# Minibinder mutants against Trypanosomatidae glutathione peroxidase

Target sequence: MGHPLLIMNVASLCGLTKSGYQAAAELYNTYHKEGFTVLAFPCNQFGAQEPGSEKDVAEMVCTRFKADFPIMEKVEVNGSGAHPLFLYLQEAKPGLLGTKAIKWNFTSFLIDGKGIPVARYSPGTGASTIEKDLKPLLKATNTTSKL

Starting binder: MSILEVLKRFLRRQAREPVVVRERDGRYYLTYRDRRDREMEWSFRVERDEDGRERLISLSVRRLR

None of these binders has been made or tested; all structures and binding effects are computed predictions.

## Helix 1 at Phe10 and Gln14

The first mutant is F10N/Q14R/S58G. Binder Phe10 rests against target Phe41, Met72, Val75 and His83. Binder Gln14 lies along Met72 and Glu73, hydrogen-bonding to the Glu73 backbone, and Ser58 makes a backbone hydrogen bond to target Tyr88. The predictions would seem to leave this mutant with lower affinity than the starting design. It has no reliable docked position. A small polar asparagine probably suits the largely hydrophobic Phe10 site poorly, though any of the mutations could be responsible.

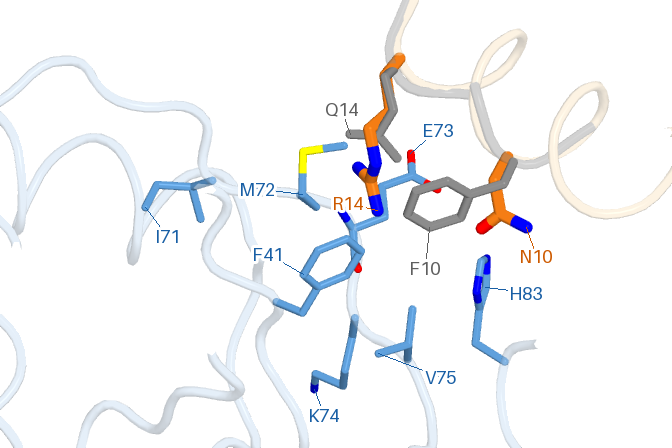
F10N and Q14R on the starting pose near target Phe41, Met72 and Glu73, with old side chains gray, new ones orange and target residues blue. Dashes in these pictures mark polar contacts in a single prediction; only those that persist from model to model count as bonds in the text.

F10M/R13Q/I57Q replaces the same phenylalanine, along with binder Arg13 and Ile57, which only graze target Glu73 and Tyr88, respectively. With these mutations introduced, predicted affinity falls. The binding mode is uncertain. Methionine is hydrophobic but may not substitute for a flat ring, and the new glutamines could also contribute.

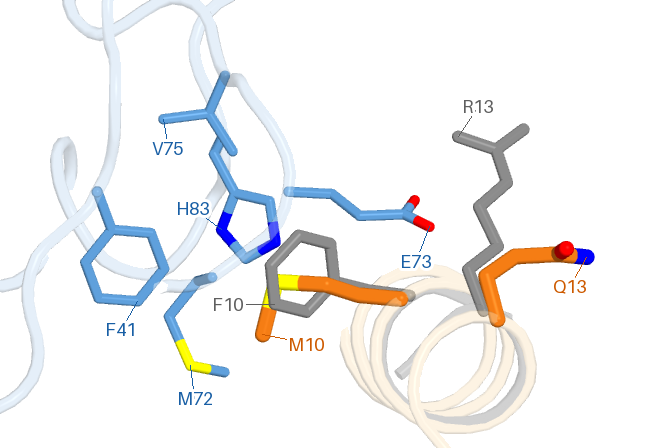
F10M and R13Q on the starting pose, beside target Phe41, Met72, Glu73 and His83.

L7V/F10I/V61L exchanges hydrophobic residues for one another. Besides Phe10, it alters binder Leu7, which brushes target His83, and Val61, which sits against target Leu5 and Leu39. The model suggests that affinity is lower than before. It cannot place this mutant with confidence, which hints that shape matters as well as hydrophobicity at one or more of these positions.

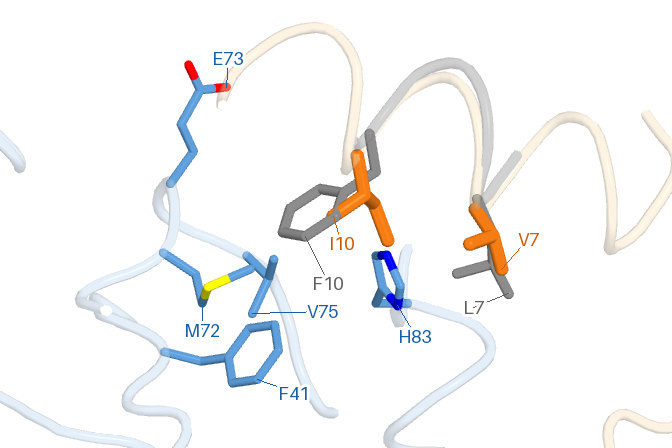
F10I and L7V on the starting pose, with target Phe41, Met72, Val75 and His83.

Q14L/R36G/I57L removes the binder glutamine that bonds to the target Glu73 backbone. It also changes Arg36, in light contact with target Ala58, Cys62 and Asp68, and Ile57, beside target Tyr88. The mutant is worth a look because it is predicted to impair binding. No dependable pose emerges. Leucine cannot make a side-chain hydrogen bond, which is one plausible cause, and glycine may also loosen the loop.

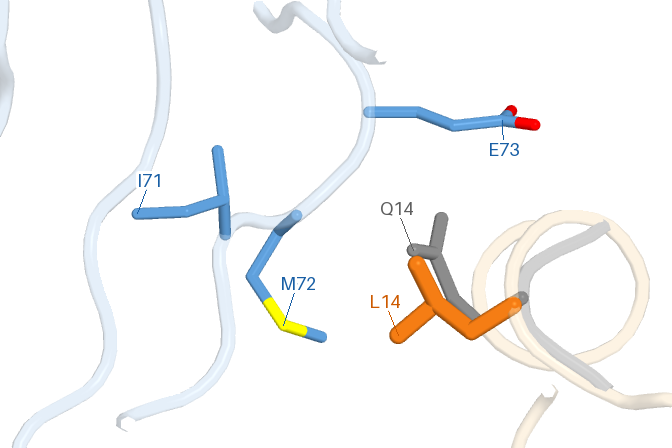
Q14L on the starting pose, next to target Ile71, Met72 and Glu73.

R13P/Q14N/R63G changes both binder residues facing target Glu73, plus Arg63, which has no lasting target contact. It would seem from the model that this leaves affinity lower. The placement is again unresolved. Proline tends to disrupt helices, and asparagine has a shorter reach than glutamine, so either could disturb this end of helix 1.

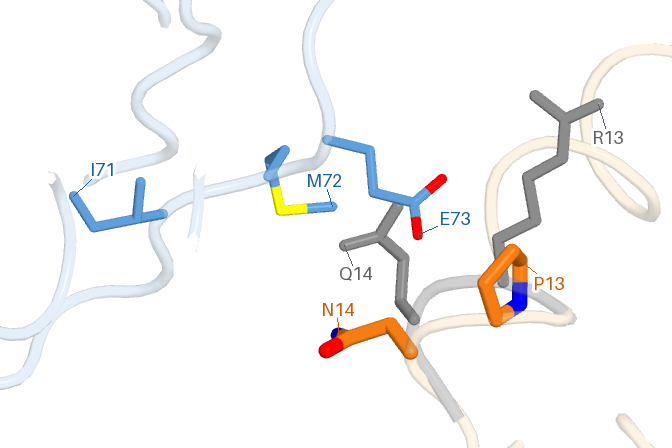
Q14N and R13P on the starting pose, by target Ile71, Met72 and Glu73.

## The loop at positions 35 and 36, and strand 4

R36M/L56D/S58G alters the loosely engaged binder Arg36 and two residues that meet target Tyr88: Leu56 by packing and Ser58 through its backbone. With these in place, computed affinity drops, and the starting design remains the running best. The model settles on no clear complex. Aspartate puts a charge where leucine covered an aromatic ring, and glycine may make the strand too flexible.

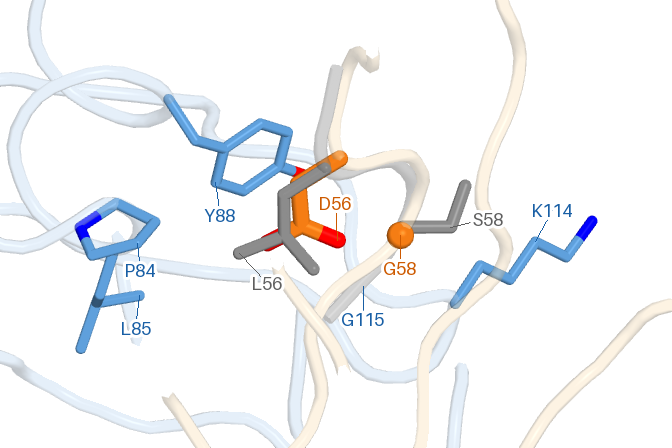
S58G and L56D on the starting pose, near target Leu85, Tyr88 and Gly115.

In R35Y/I57V/R63E, none of the replaced binder residues does much at the interface. Arg35 and Arg63 lack persistent contacts, and Ile57 just reaches target Tyr88. The model suggests that affinity is far higher than before, so this becomes the running best. Tyr35 lies against target Ala58 and hydrogen-bonds to the Ile71 backbone. Val57 makes a backbone hydrogen bond to Tyr88, and Glu63 hydrogen-bonds to target His32. Elsewhere, binder Phe10 adds contact with Glu73, and Gln14 moves its hydrogen bond from the Glu73 backbone to that of Ile71. The gain plausibly comes from engaging idle positions while keeping the hydrophobic contacts, but it cannot be assigned to one mutation.

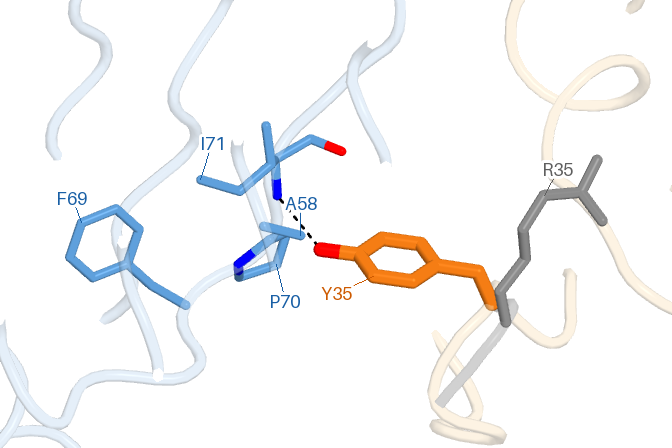
R35Y with target Ala58, Phe69, Pro70 and Ile71.

## The faces around target Met72 and Gly115

Q14L now appears alone, on the new running best, where binder Gln14 bonds to the target Ile71 backbone and lies along Met72 and Glu73. It deserves a look because it is predicted to impair binding severely. The mutant has no trustworthy pose. Leucine is close to glutamine in size, so the likely problem is the missing amide, which can pair with exposed target backbone.

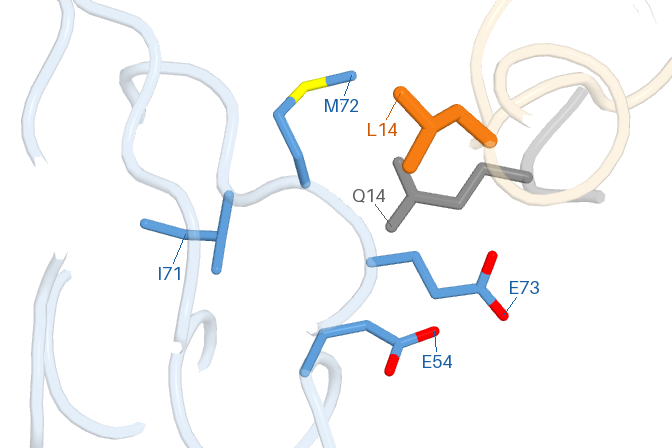
Q14L on the running best's pose, with target Glu54, Ile71, Met72 and Glu73.

S58I replaces a binder serine that, in the running best, nestles against target Gly115. This would seem to leave predicted affinity much lower. The docking becomes uncertain. A bulky, branched side chain may not fit where the strand approaches the target so closely. The earlier mutants with glycine here also fared worse, so smallness alone may not suffice, although they carried other mutations.

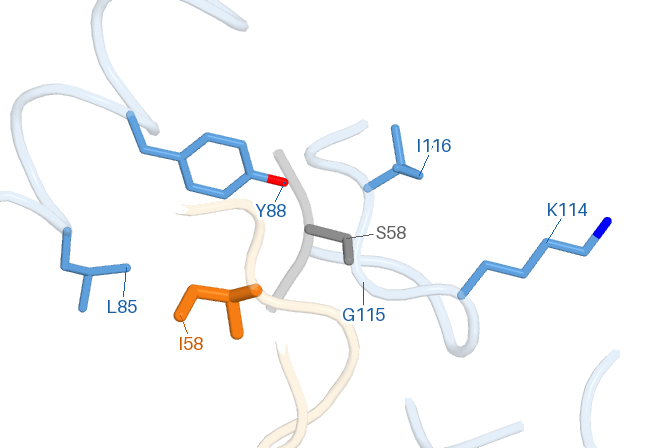
S58I on the running best's pose, near target Tyr88, Lys114, Gly115 and Ile116.

F10R changes only the binder ring that contacts target Phe41, Met72, Glu73, Val75 and His83. With F10R introduced, predicted affinity falls sharply. Arg10 keeps no stable contact, the binder shifts, and Val57 loses its backbone bond to target Tyr88. Burying a charge in this patch is probably too costly. Together with the asparagine, methionine and isoleucine mutants, this points to the phenylalanine as an anchor.

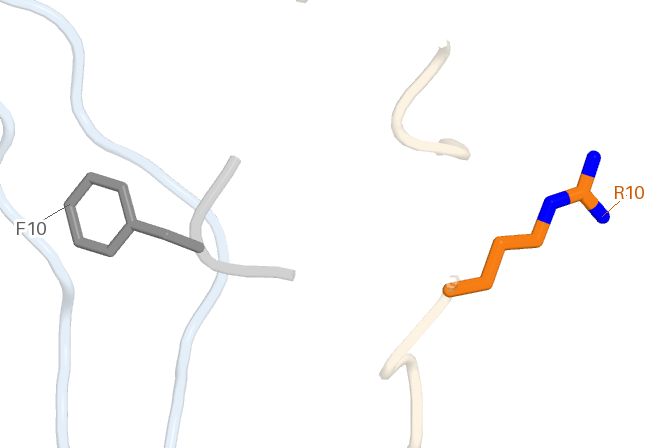
F10R with the earlier binder overlaid on the mutant's pose, with no target residue near enough to be drawn.

L59N acts on strand 4, where binder Leu59 leans on target Leu85 and pairs backbone to backbone with Gly115. The model suggests that affinity ends up far lower than before. No convincing pose is found. Asparagine could in principle make the same backbone bond, so the loss of hydrophobic packing that supports the pairing is the likelier explanation.

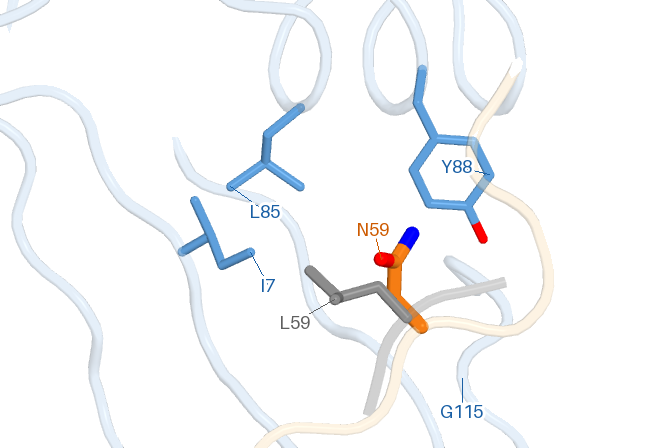
L59N on the running best's pose, among target Ile7, Leu85, Tyr88 and Gly115.

K8A/D37G/E63R changes binder Lys8 and Asp37, neither in regular contact with the target, and reverts Glu63, which hydrogen-bonds to target His32. It is notable because it is expected to weaken binding greatly. None of the new residues holds a target contact. The His32 bond disappears, as do the bonds from binder Gln14 to Ile71 and from Val57 to Tyr88. Glu63 may help to hold the binder in position, but the other mutations could equally act through its fold.

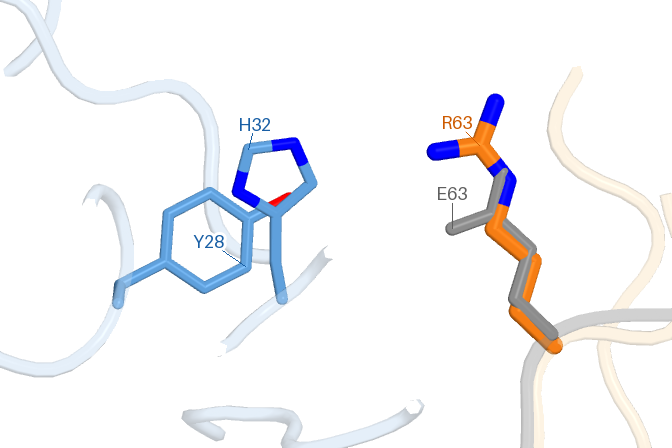
E63R beside target Tyr28 and His32.

Q14K/R36V/S60N alters binder Gln14 at the target Ile71 backbone, Arg36, now lying against target Asp68, and Ser60, which hydrogen-bonds to the Gly115 backbone. It would seem that the combination leaves modelled affinity far lower. The mutant cannot be positioned reliably. Lysine is no evident substitute for the amide despite the nearby target Glu73, though changes at the other polar contacts may share the blame.

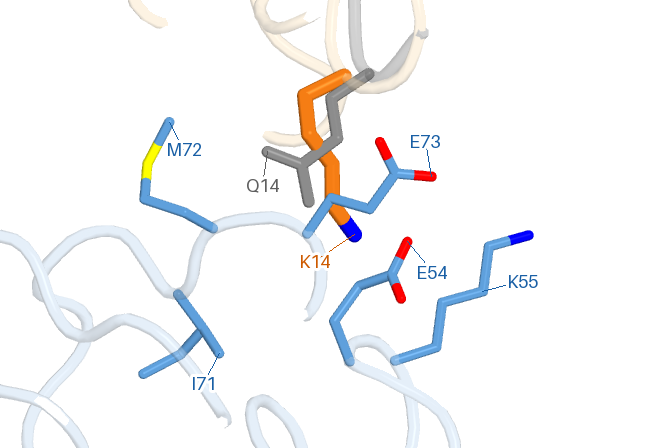
Q14K on the running best's pose, near target Glu54, Lys55, Ile71 and Glu73.

## Contacts with target Pro84, Leu5 and Leu39

V6R replaces the binder valine that rests on target Pro84. With V6R introduced, predicted affinity rises, and the mutant becomes the running best. Arg6 still rests on Pro84 and gains no new partner, so the contacts do not explain the improvement. Arginine favors helices more than valine does, and its flexible chain may cover the proline while leaving the charge in water.

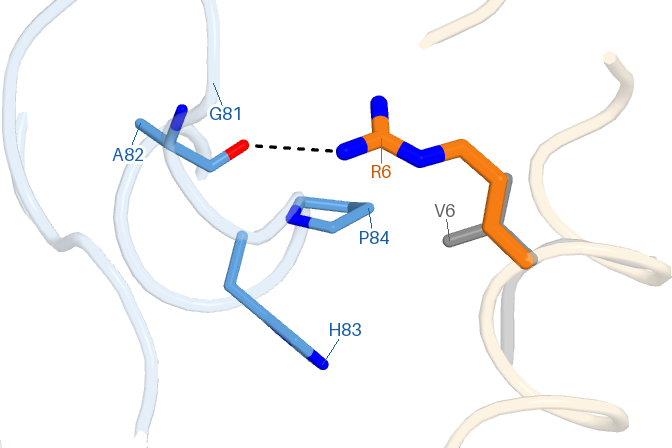
V6R next to target Gly81, Ala82, His83 and Pro84.

R6W puts tryptophan in place of that binder arginine on target Pro84. The model suggests that affinity is much lower than before. Trp6 touches target His83 as well as Pro84, so broader contact does not ensure a better design. A large rigid ring may sit awkwardly where compact valine and flexible arginine both fit.

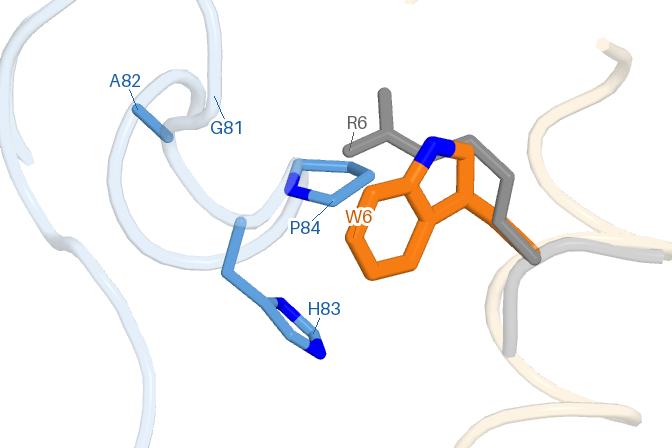
R6W against target His83 and Pro84, with Gly81 and Ala82 nearby.

V61I adds one carbon to the binder side chain facing target Leu5 and Leu39. It merits attention because it is predicted to impair binding. Ile61 keeps both partners, but other contacts rearrange. Binder Trp42 gains target His83 and Leu85, Gln14 switches from the Ile71 backbone back to that of Glu73, and Tyr35 loses both Ala58 and Ile71. The extra bulk may nudge the binder enough to disengage its loop. The earlier mutant with leucine here also did worse, albeit with other mutations.

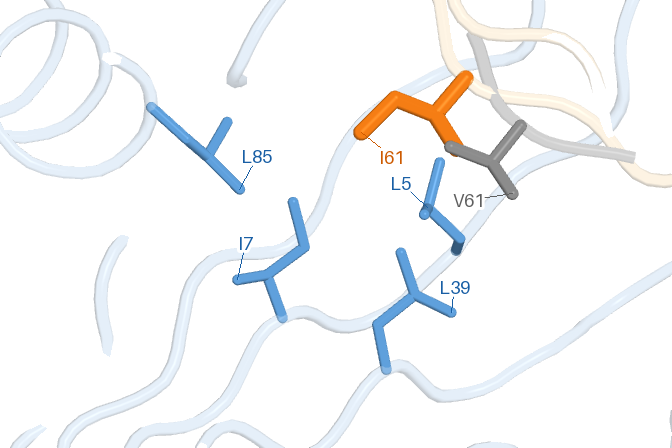
V61I among target Leu5, Ile7, Leu39 and Leu85.

## The whole interface

The best design overall is V6R/R35Y/I57V/R63E. It is predicted to bind far better than the starting binder, with a confidently modelled interface.

Final binder: MSILERLKRFLRRQAREPVVVRERDGRYYLTYRDYRDREMEWSFRVERDEDGRERLVSLSVRELR

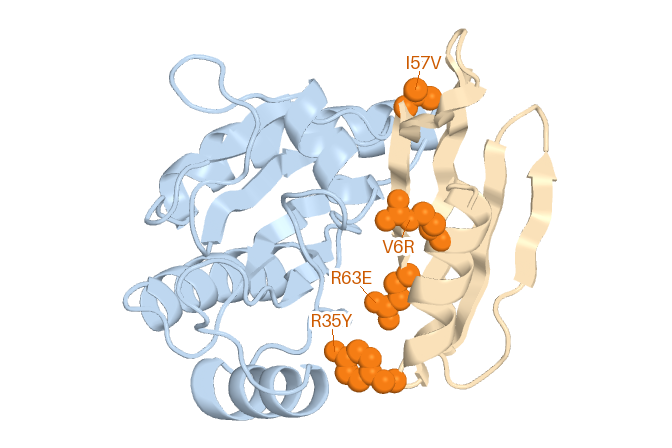
The final complex, with the target pale blue, the binder pale orange and side chains that differ from the start shown as orange spheres.

The predictions favor a binder that covers this target's hydrophobic surface with closely fitting side chains. Binder position 10 prefers phenylalanine against target Phe41, Met72, Val75 and His83. Leucine suits position 59 against Leu85, and valine suits position 61 against Leu5 and Leu39. Binder Trp42, on Leu39, Phe41 and Met72, and Leu56, on Leu85 and Tyr88, extend this packing, although neither is tested alone.

Around that surface, the model favors hydrogen bonds, mostly to target backbone. Binder Gln14 and Tyr35 bond to Ile71, Arg38 to Asp68, and the main chain of Val57 and Leu59 to Tyr88 and Gly115, respectively. Binder Arg13 forms a salt bridge with Glu73 in the final model, and arginine is the best residue tried at position 6, over Pro84. Tyr35, Val57 and Glu63 are supported only as a set, and the Glu63 bond to His32 is not among the final model's contacts.

The predictions argue against a charge at binder position 10, a polar residue at 59, and loss of the glutamine at 14. They also disfavor extra bulk at 58 or 61 and a large rigid ring at 6, even when that ring touches more of the target.